# Substitutions in a nanobody designed against an FeS cluster biogenesis protein

The target was a bacterial FeS cluster biogenesis domain-containing protein.

Target sequence: MQTPTVKISKKAKAFIEEKKITDATFDLQELDVAGCCVGVAKEIQTVYRAPADASGYRYFHVDGFHIFVSRKIRILGPLTLTTEGLLWPKRLILDGATVPI

Starting nanobody, numbered sequentially along the chain: EVQLVESGGGLVQAGGSLRLSCAASGFTSYIDSMTWYRQAPGKEREWVAAIFRNGGKFYADSVKGRFTISRDNSKNTVYLQMNSLKPEDTAVYYCNVHVETEYYPDEEYWGQGTQVTVSS

The two are predicted to dock like this:
Amino acid sequence: MQTPTVKISKKAKAFIEEKKITDATFDLQELDVAGCCVGVAKEIQTVYRAPADASGYRYFHVDGFHIFVSRKIRILGPLTLTTEGLLWPKRLILDGATVPI
Amino acid sequence: EVQLVESGGGLVQAGGSLRLSCAASGFTSYIDSMTWYRQAPGKEREWVAAIFRNGGKFYADSVKGRFTISRDNSKNTVYLQMNSLKPEDTAVYYCNVHVETEYYPDEEYWGQGTQVTVSS
């Protein structure tokens, strides 16, 4: 039986050290679409602090970095913490996690 | 048969201490987290403290510095040491367990609860 693990990529390590962050929380966020009534868009939001209420999260501790993943987020396989962003600003993301349908 | 059994509740005067236990048995998968919740009469259930399989411990602001969660590494038992108890801590305390499965663990179990009453 495999337990999900999180690997921290070189990109993520560099970002973490540059920004001097110790925690990341990945939450499911509903997008506010002004006046739109067709479906509710969802995305994974990244917040650089521990949640105030840990009960709804999976918790991982890797190389001194604390990672909280909402239990509402679907994990598809092994997780990799990396960075992604168009030009600015960059943010931490989890490869292997996705929004539920 | 999966069972969660809380114990250690009771009546105590303000300023006193109690130690709650939650014993988990019958689980065939790994337990990801064990969490204490509480519910006072007429109020919504409130998160208190959580301990994760990897040892991470987290507390609600209302109990930080007074409550300590811990686990017996040889078994699936978790404890909540409650010090400096206040009348506001009066509630039924529930043990909650999330069970890890492959990549999408979503099994949740609740105990029956144990009453804690703090007199002023």
């Amino acid at each position: 039986m495999q337990t999900p693990t999180v690997k921290i990529s070189k990109k993520a390590k560099a970002f973490i050290e540059e920004k001097k962050i110790t925690d990341a929380t990945f939450d499911l966020q509903e997008l506010d679409v002004a006046g739109c009534c067709v479906g509710v868009a969802k995305e994974i939001q990244t917040v650089y602090r521990a949640p105030a209420d840990a009960s709804g999260y999976r918790y991982f501790h890797v190389d001194g970095f604390h990672i909280f993943v909402s239990r509402k987020i679907r994990i598809l396989g092994p997780l990799t913490l990396t960075t992604e962003g168009l030009l600015w600003p960059k943010r931490l993301i989890l490869d292997g996690a996705t929004v539920p349908i | 048969e999966v069972q969660l059994v809380e114990s250690g509740g009771g009546l105590v005067q303000a300023g006193g201490s109690l130690r709650l236990s939650c014993a988990a048995s019958g689980f065939t998968s790994y337990i990801d987290s064990m969490t204490w919740y509480r519910q006072a009469p007429g109020k919504e259930r409130e998160w208190v403290a959580a301990i994760f399989r990897n040892g991470g411990k987290f507390y609600a602001d209302s109990v930080k510095g007074r409550f300590t969660i811990s686990r017996d590494n040889s078994k699936n038992t978790v404890y909540l040491q409650m010090n400096s108890l206040k009348p506001e801590d009066t509630a039924v305390y529930y043990c909650n367990v999330h069970v890890e499965t492959e990549y999408y663990p979503d099994e949740e179990y609740w105990g029956q609860g144990t009453q804690v009453t703090v007199s002023s």

All structures and binding outcomes here were computed, not measured.

## 1. R53N

The R53N variant brought neither gain nor loss in predicted binding. In the parent, the starting nanobody, Arg53 of CDR2 hydrogen-bonded to target Thr3. The shorter Asn made no lasting contact, which suggested that this bond was dispensable. The parent was retained.

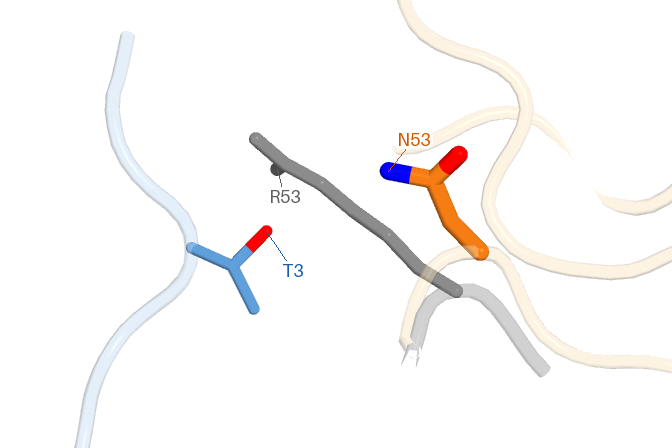
R53N beside target Thr3, with the old side chain gray, the new one orange and target residues blue. In every panel, a dashed line is a polar contact in that particular model; a bond that most other predictions lack is treated as absent in the text.

## 2. F52S

The predicted consequence of F52S for complex formation was a large loss. Phe52 in CDR2 had rested against target Ala54, Arg58 and Tyr59, whereas the variant could not be placed reliably on the target. Small, polar Ser probably could not replace the ring's broad packing surface.

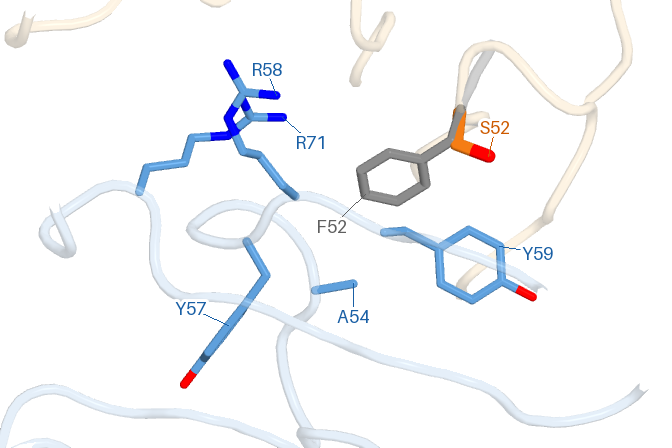
F52S overlaid on the parent's pose, with target Ala54, Tyr57, Arg58, Tyr59 and Arg71.

## 3. G56W and Y103W

G56W and Y103W were evaluated together, and the prediction was unfavorable. Gly56 in CDR2 had grazed target Tyr59, while Tyr103 in CDR3 lay against target Pro4, Ile75 and Gly77. No dependable binding arrangement emerged. Either bulky Trp might have crowded the interface, but their effects could not be separated.

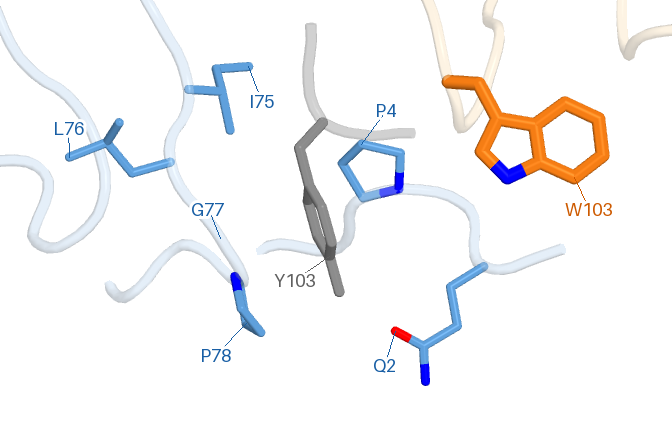
Y103W overlaid on the parent's pose, with target Pro4, Ile75, Gly77 and their neighbors.

## 4. N54P

The N54P variant was predicted to bind far worse and was dropped. Asn54 in CDR2 had packed against target Tyr59 and hydrogen-bonded to its backbone. Pro cannot donate a hydrogen bond and restricts loop shape, and either property might explain why the variant's position on the target became uncertain.

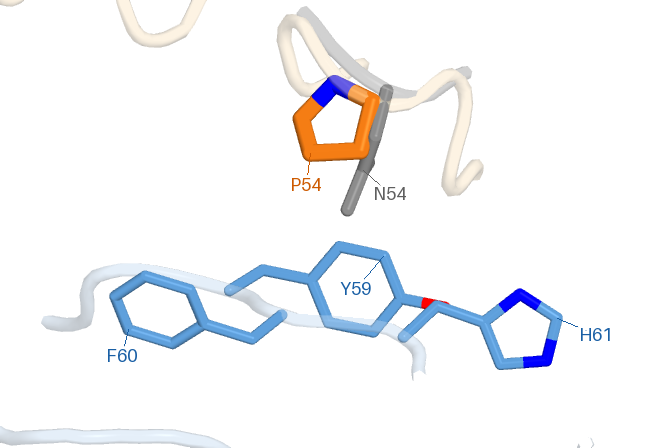
N54P near target Tyr59, Phe60 and His61.

## 5. G56N and E100D

For G56N with E100D, the computed consequence was a large loss, with no convincing complex. The first added a side chain to CDR2 near target Tyr59; the second shortened a CDR3 residue that had leaned on target Thr3. This variant alone could not show which was responsible.

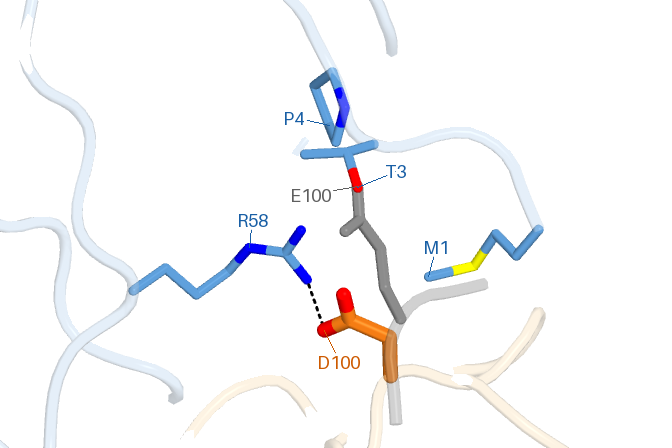
E100D with target Met1, Thr3, Pro4 and Arg58.

## 6. D32G and F58L

D32G and F58L were assessed as a pair, and the prediction was strongly unfavorable. Asp32 in CDR1 had formed a salt bridge with target Arg71, and Phe58 in CDR2 had packed against target Ala54, Tyr59 and Phe68. The variant lacked both the charge and the ring, and its placement was unreliable. Either loss could have mattered.

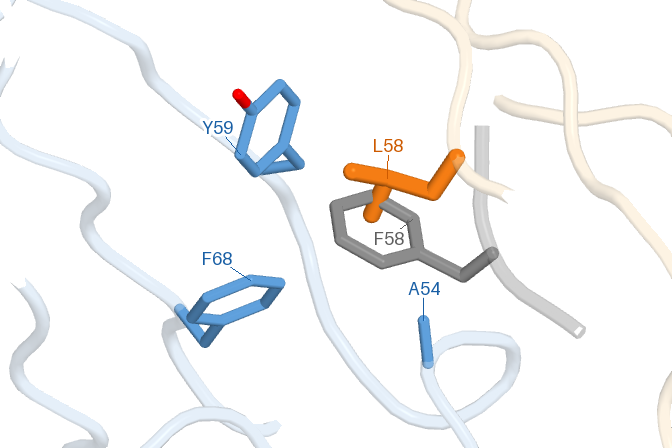
F58L facing target Ala54, Tyr59 and Phe68.

## 7. E100D

The E100D variant showed essentially unchanged predicted binding and was not kept. Asp100 preserved the packing of Glu100 on target Thr3, adding a hydrogen bond to it and a salt bridge with target Arg58. Binder Phe52 meanwhile lost contact with Arg58, perhaps offsetting those additions.

This implicated G56N, alone or in combination, in the loss seen in variant 5. Both variants that replaced Gly56 had fared worse, so that position may need glycine's small size or flexibility.

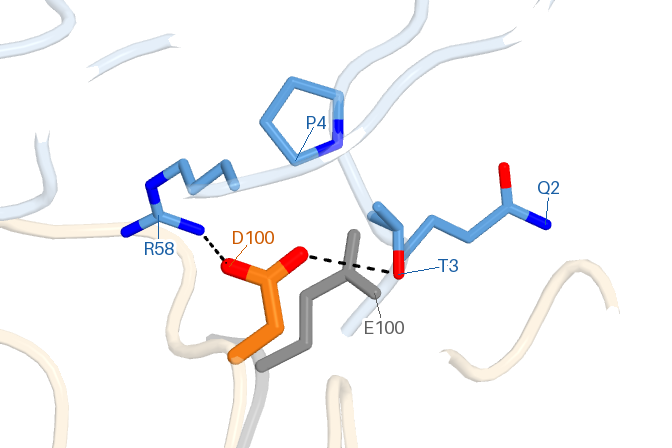
E100D with target Gln2, Thr3, Pro4 and Arg58.

## 8. E100Y

The predicted effect of E100Y on complex formation was a gain. Where Glu100 had touched only target Thr3, Tyr100 spread across Gln2, Thr3, Pro4 and Arg58. Aromatic rings pack well against proline and arginine, and surface coverage apparently mattered more here than negative charge. This variant became the parent.

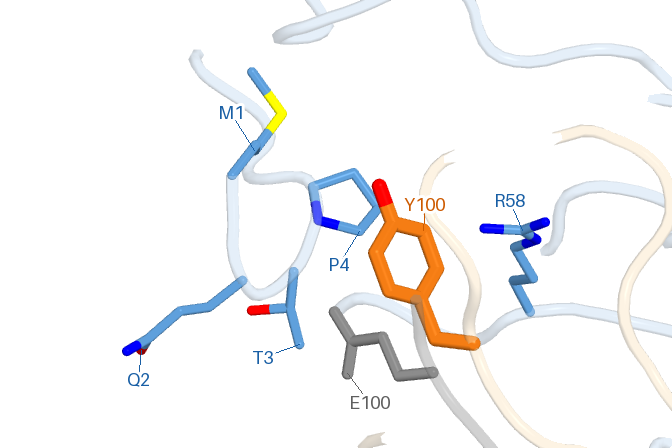
E100Y with target Met1, Gln2, Thr3, Pro4 and Arg58.

## 9. Y103F and P105E

Y103F and P105E, both in CDR3, were evaluated together, and the prediction was favorable. Neither position held a stable target contact in the new parent. Afterward, Phe103 just brushed target Ile75, and Glu105 lightly touched target Arg58 and Arg74, whose charges suit an acidic partner.

The larger change involved binder Tyr104. It left target Lys72, Arg74 and Pro100, settled against Thr3 and Pro4, and made a backbone hydrogen bond with Arg58. Loop rearrangement may therefore have produced the gain, though neither substitution could be credited individually. Both were carried forward.

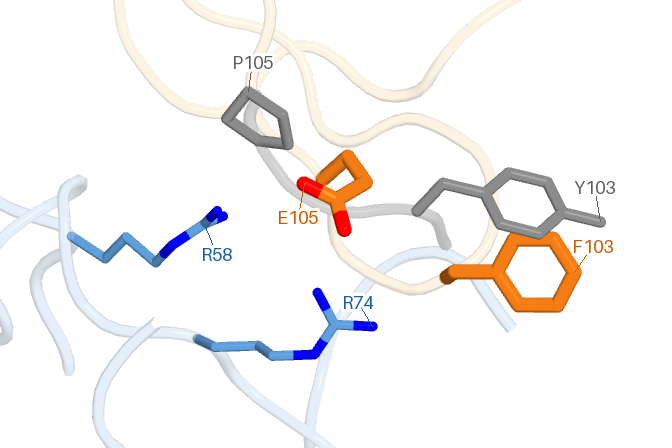
P105E and Y103F, with target Arg58 and Arg74.

## 10. D106P

The D106P variant was expected to bind worse and was discarded. Asp106 in CDR3 had packed against target Arg71 and formed a salt bridge with it; Pro106 made no persistent contact. Binder Tyr104 also lost its contacts with target Thr3 and Arg58, and binder Tyr30 left target Gln2. The missing charge, perhaps alongside a stiffened loop, was a plausible cause.

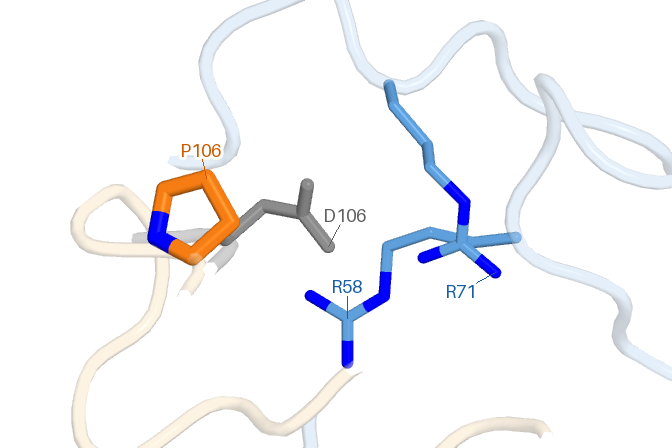
D106P near target Arg58 and Arg71.

## 11. F58L

The modelled consequence of F58L alone was a large loss, with no trustworthy placement on the target. Leu is hydrophobic but lacks the flat ring that had met target Ala54, Tyr59 and Phe68, so greasiness alone seemed insufficient. This substitution could have accounted for variant 6, leaving the effect of D32G unresolved.

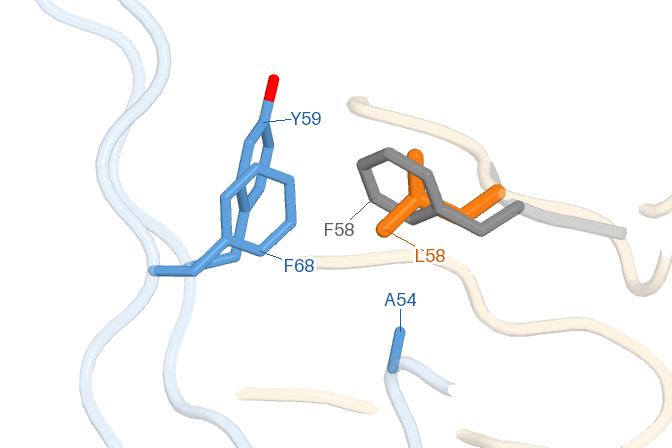
F58L with target Ala54, Tyr59 and Phe68.

## 12. F52W

F52W was evaluated, and its predicted effect was unfavorable. Binder Phe52 had packed against target Ala54, Tyr57, Arg58 and Tyr59. Trp kept Ala54 and Tyr59 and hydrogen-bonded to the Tyr57 backbone, but gave up packing on Tyr57 and Arg58. Binder Tyr104 also lost target Thr3. Taken with F52S, this suggested a site best fitted by a ring the size of Phe.

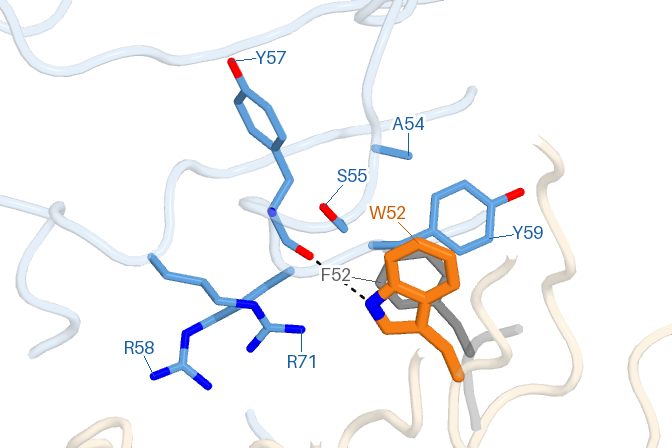
F52W with target Ala54, Tyr57, Arg58, Tyr59 and nearby residues.

## 13. D106N

The D106N variant was predicted to bind far worse and was set aside. Asn106 still packed against target Arg71, but a hydrogen bond replaced the salt bridge. Binder Tyr30 lost target Gln2 and Thr3, and binder Tyr104 lost Thr3. New contacts from binder Trp47 to Ala54 and binder Arg53 to Thr3 did not compensate.

Because Asn resembles Asp in shape, the result pointed to charge. The contacts did not explain why the penalty exceeded that for Pro.

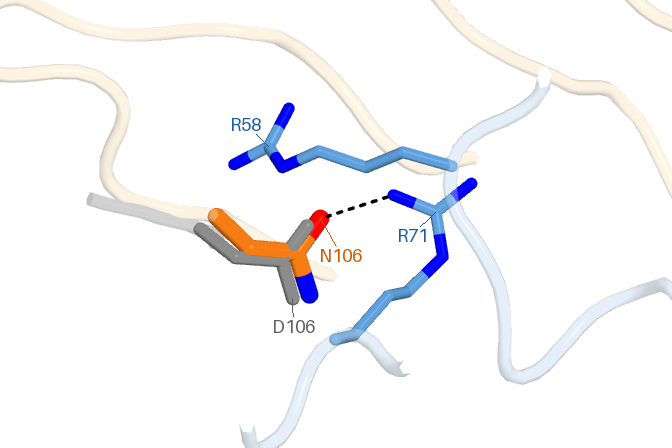
D106N near target Arg58 and Arg71.

## 14. D106E

For predicted complex formation, D106E made little difference. The longer Glu kept the salt bridge to target Arg71 and reached Arg58 too, while binder Tyr104 lost its backbone hydrogen bond with Arg58 and binder Tyr30 lost target Gln2. With either acid tolerated and both neutral residues penalized, negative charge appeared to be the requirement. Asp106 stayed.

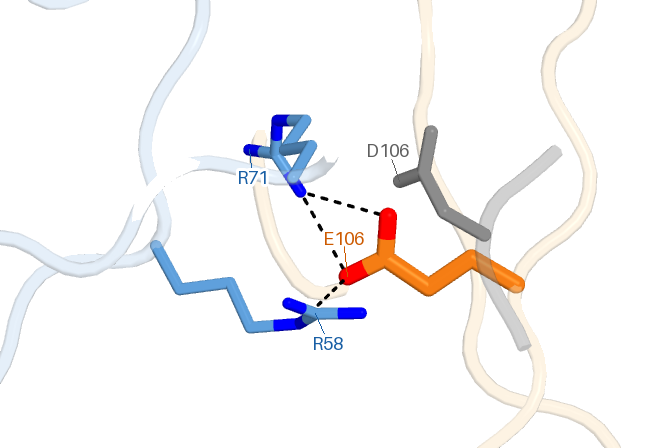
D106E near target Arg58 and Arg71.

## 15. H98W

H98W was assessed, and the computed verdict was favorable. Both His and Trp at this CDR3 position packed against target Arg71, but the larger ring may have offered a better cation–π surface.

Elsewhere in the binder, Asp32 gained packing on Arg71, Trp47 reached target Ala54, and Asp106 added a salt bridge with target Arg58. In exchange, Asp106 stopped packing on Arg71, the Tyr104 backbone bond with Arg58 disappeared, and Tyr30 left target Gln2. This variant became the parent.

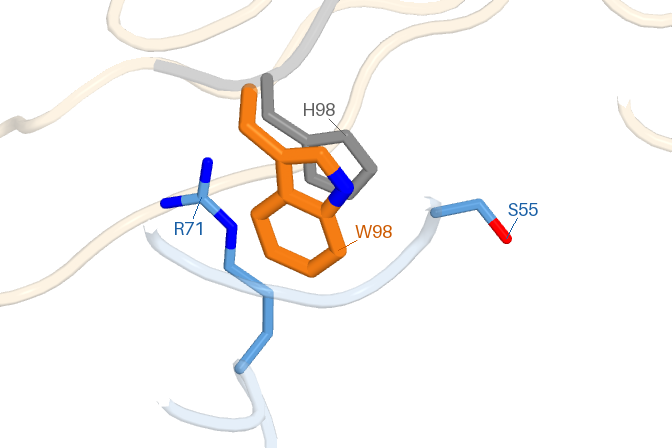
H98W with target Ser55 and Arg71.

## 16. Y30V

The Y30V variant offered no predicted gain or loss and was not adopted. Tyr30 in CDR1 had covered target Met1 and Thr3, whereas Val reached only Thr3. Binder Asp32 and Phe52 lost packing on target Arg71 and Tyr57, respectively, and binder Glu105 lost a salt bridge with target Arg74. Why these losses cost so little was unclear.

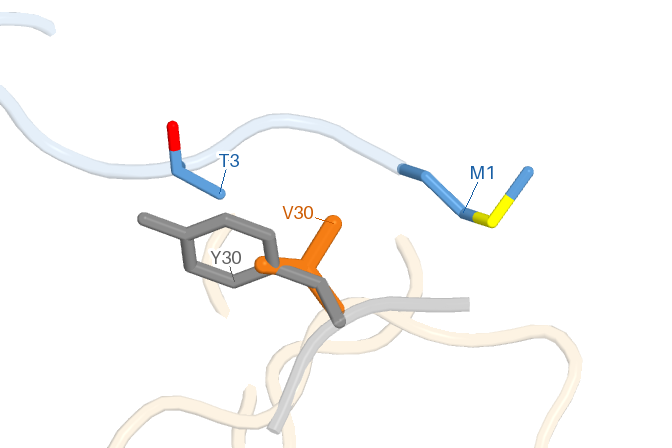
Y30V beside target Met1 and Thr3.

## What the target wants from a binder

The best design was variant 15, carrying H98W, E100Y, Y103F and P105E. It had a confidently modelled interface and was predicted to bind far better than the starting nanobody.

Final sequence: EVQLVESGGGLVQAGGSLRLSCAASGFTSYIDSMTWYRQAPGKEREWVAAIFRNGGKFYADSVKGRFTISRDNSKNTVYLQMNSLKPEDTAVYYCNVWVYTEFYEDEEYWGQGTQVTVSS

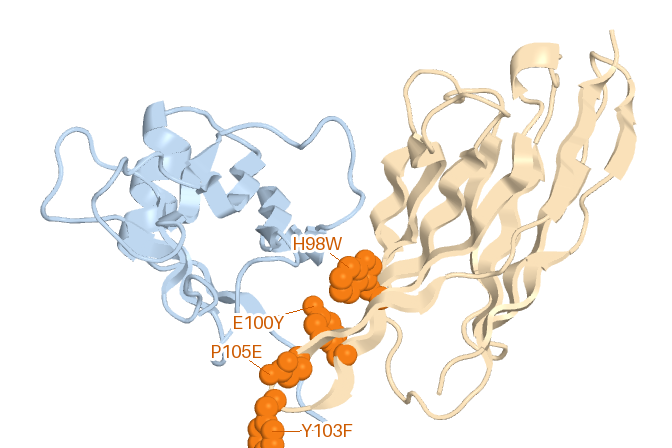
The final complex, with the target pale blue, the binder pale orange and the substituted side chains as orange spheres.

The predictions favored aromatic packing around the target strand spanning Tyr57 to Tyr59. Binder positions 52 and 58 each preferred Phe, the latter also meeting target Phe68, and Asn54 supplied a hydrogen bond to the Tyr59 backbone. Framework residues Tyr37 and Trp47, never varied, contacted the target loop from Asp53 to Ser55.

At the target's arginines, the predictions favored acids and a large ring: Asp or Glu at binder position 106 for Arg58 and Arg71, and Trp98 against Arg71. Binder Asp32 and Ser33 also engaged Arg71, and Glu105 paired with Arg74, though their individual contributions were not isolated. At target Thr3 and Pro4, binder Tyr100 was preferred over either acid, with Tyr104 linking that region to the Ile75 to Gly77 loop.

Binder positions 30 and 53 tolerated the replacements tried. The predictions argued against shrinking or enlarging Phe52, replacing Phe58 with Leu, putting Pro at 54, neutralizing 106 and, less certainly, adding a side chain at Gly56.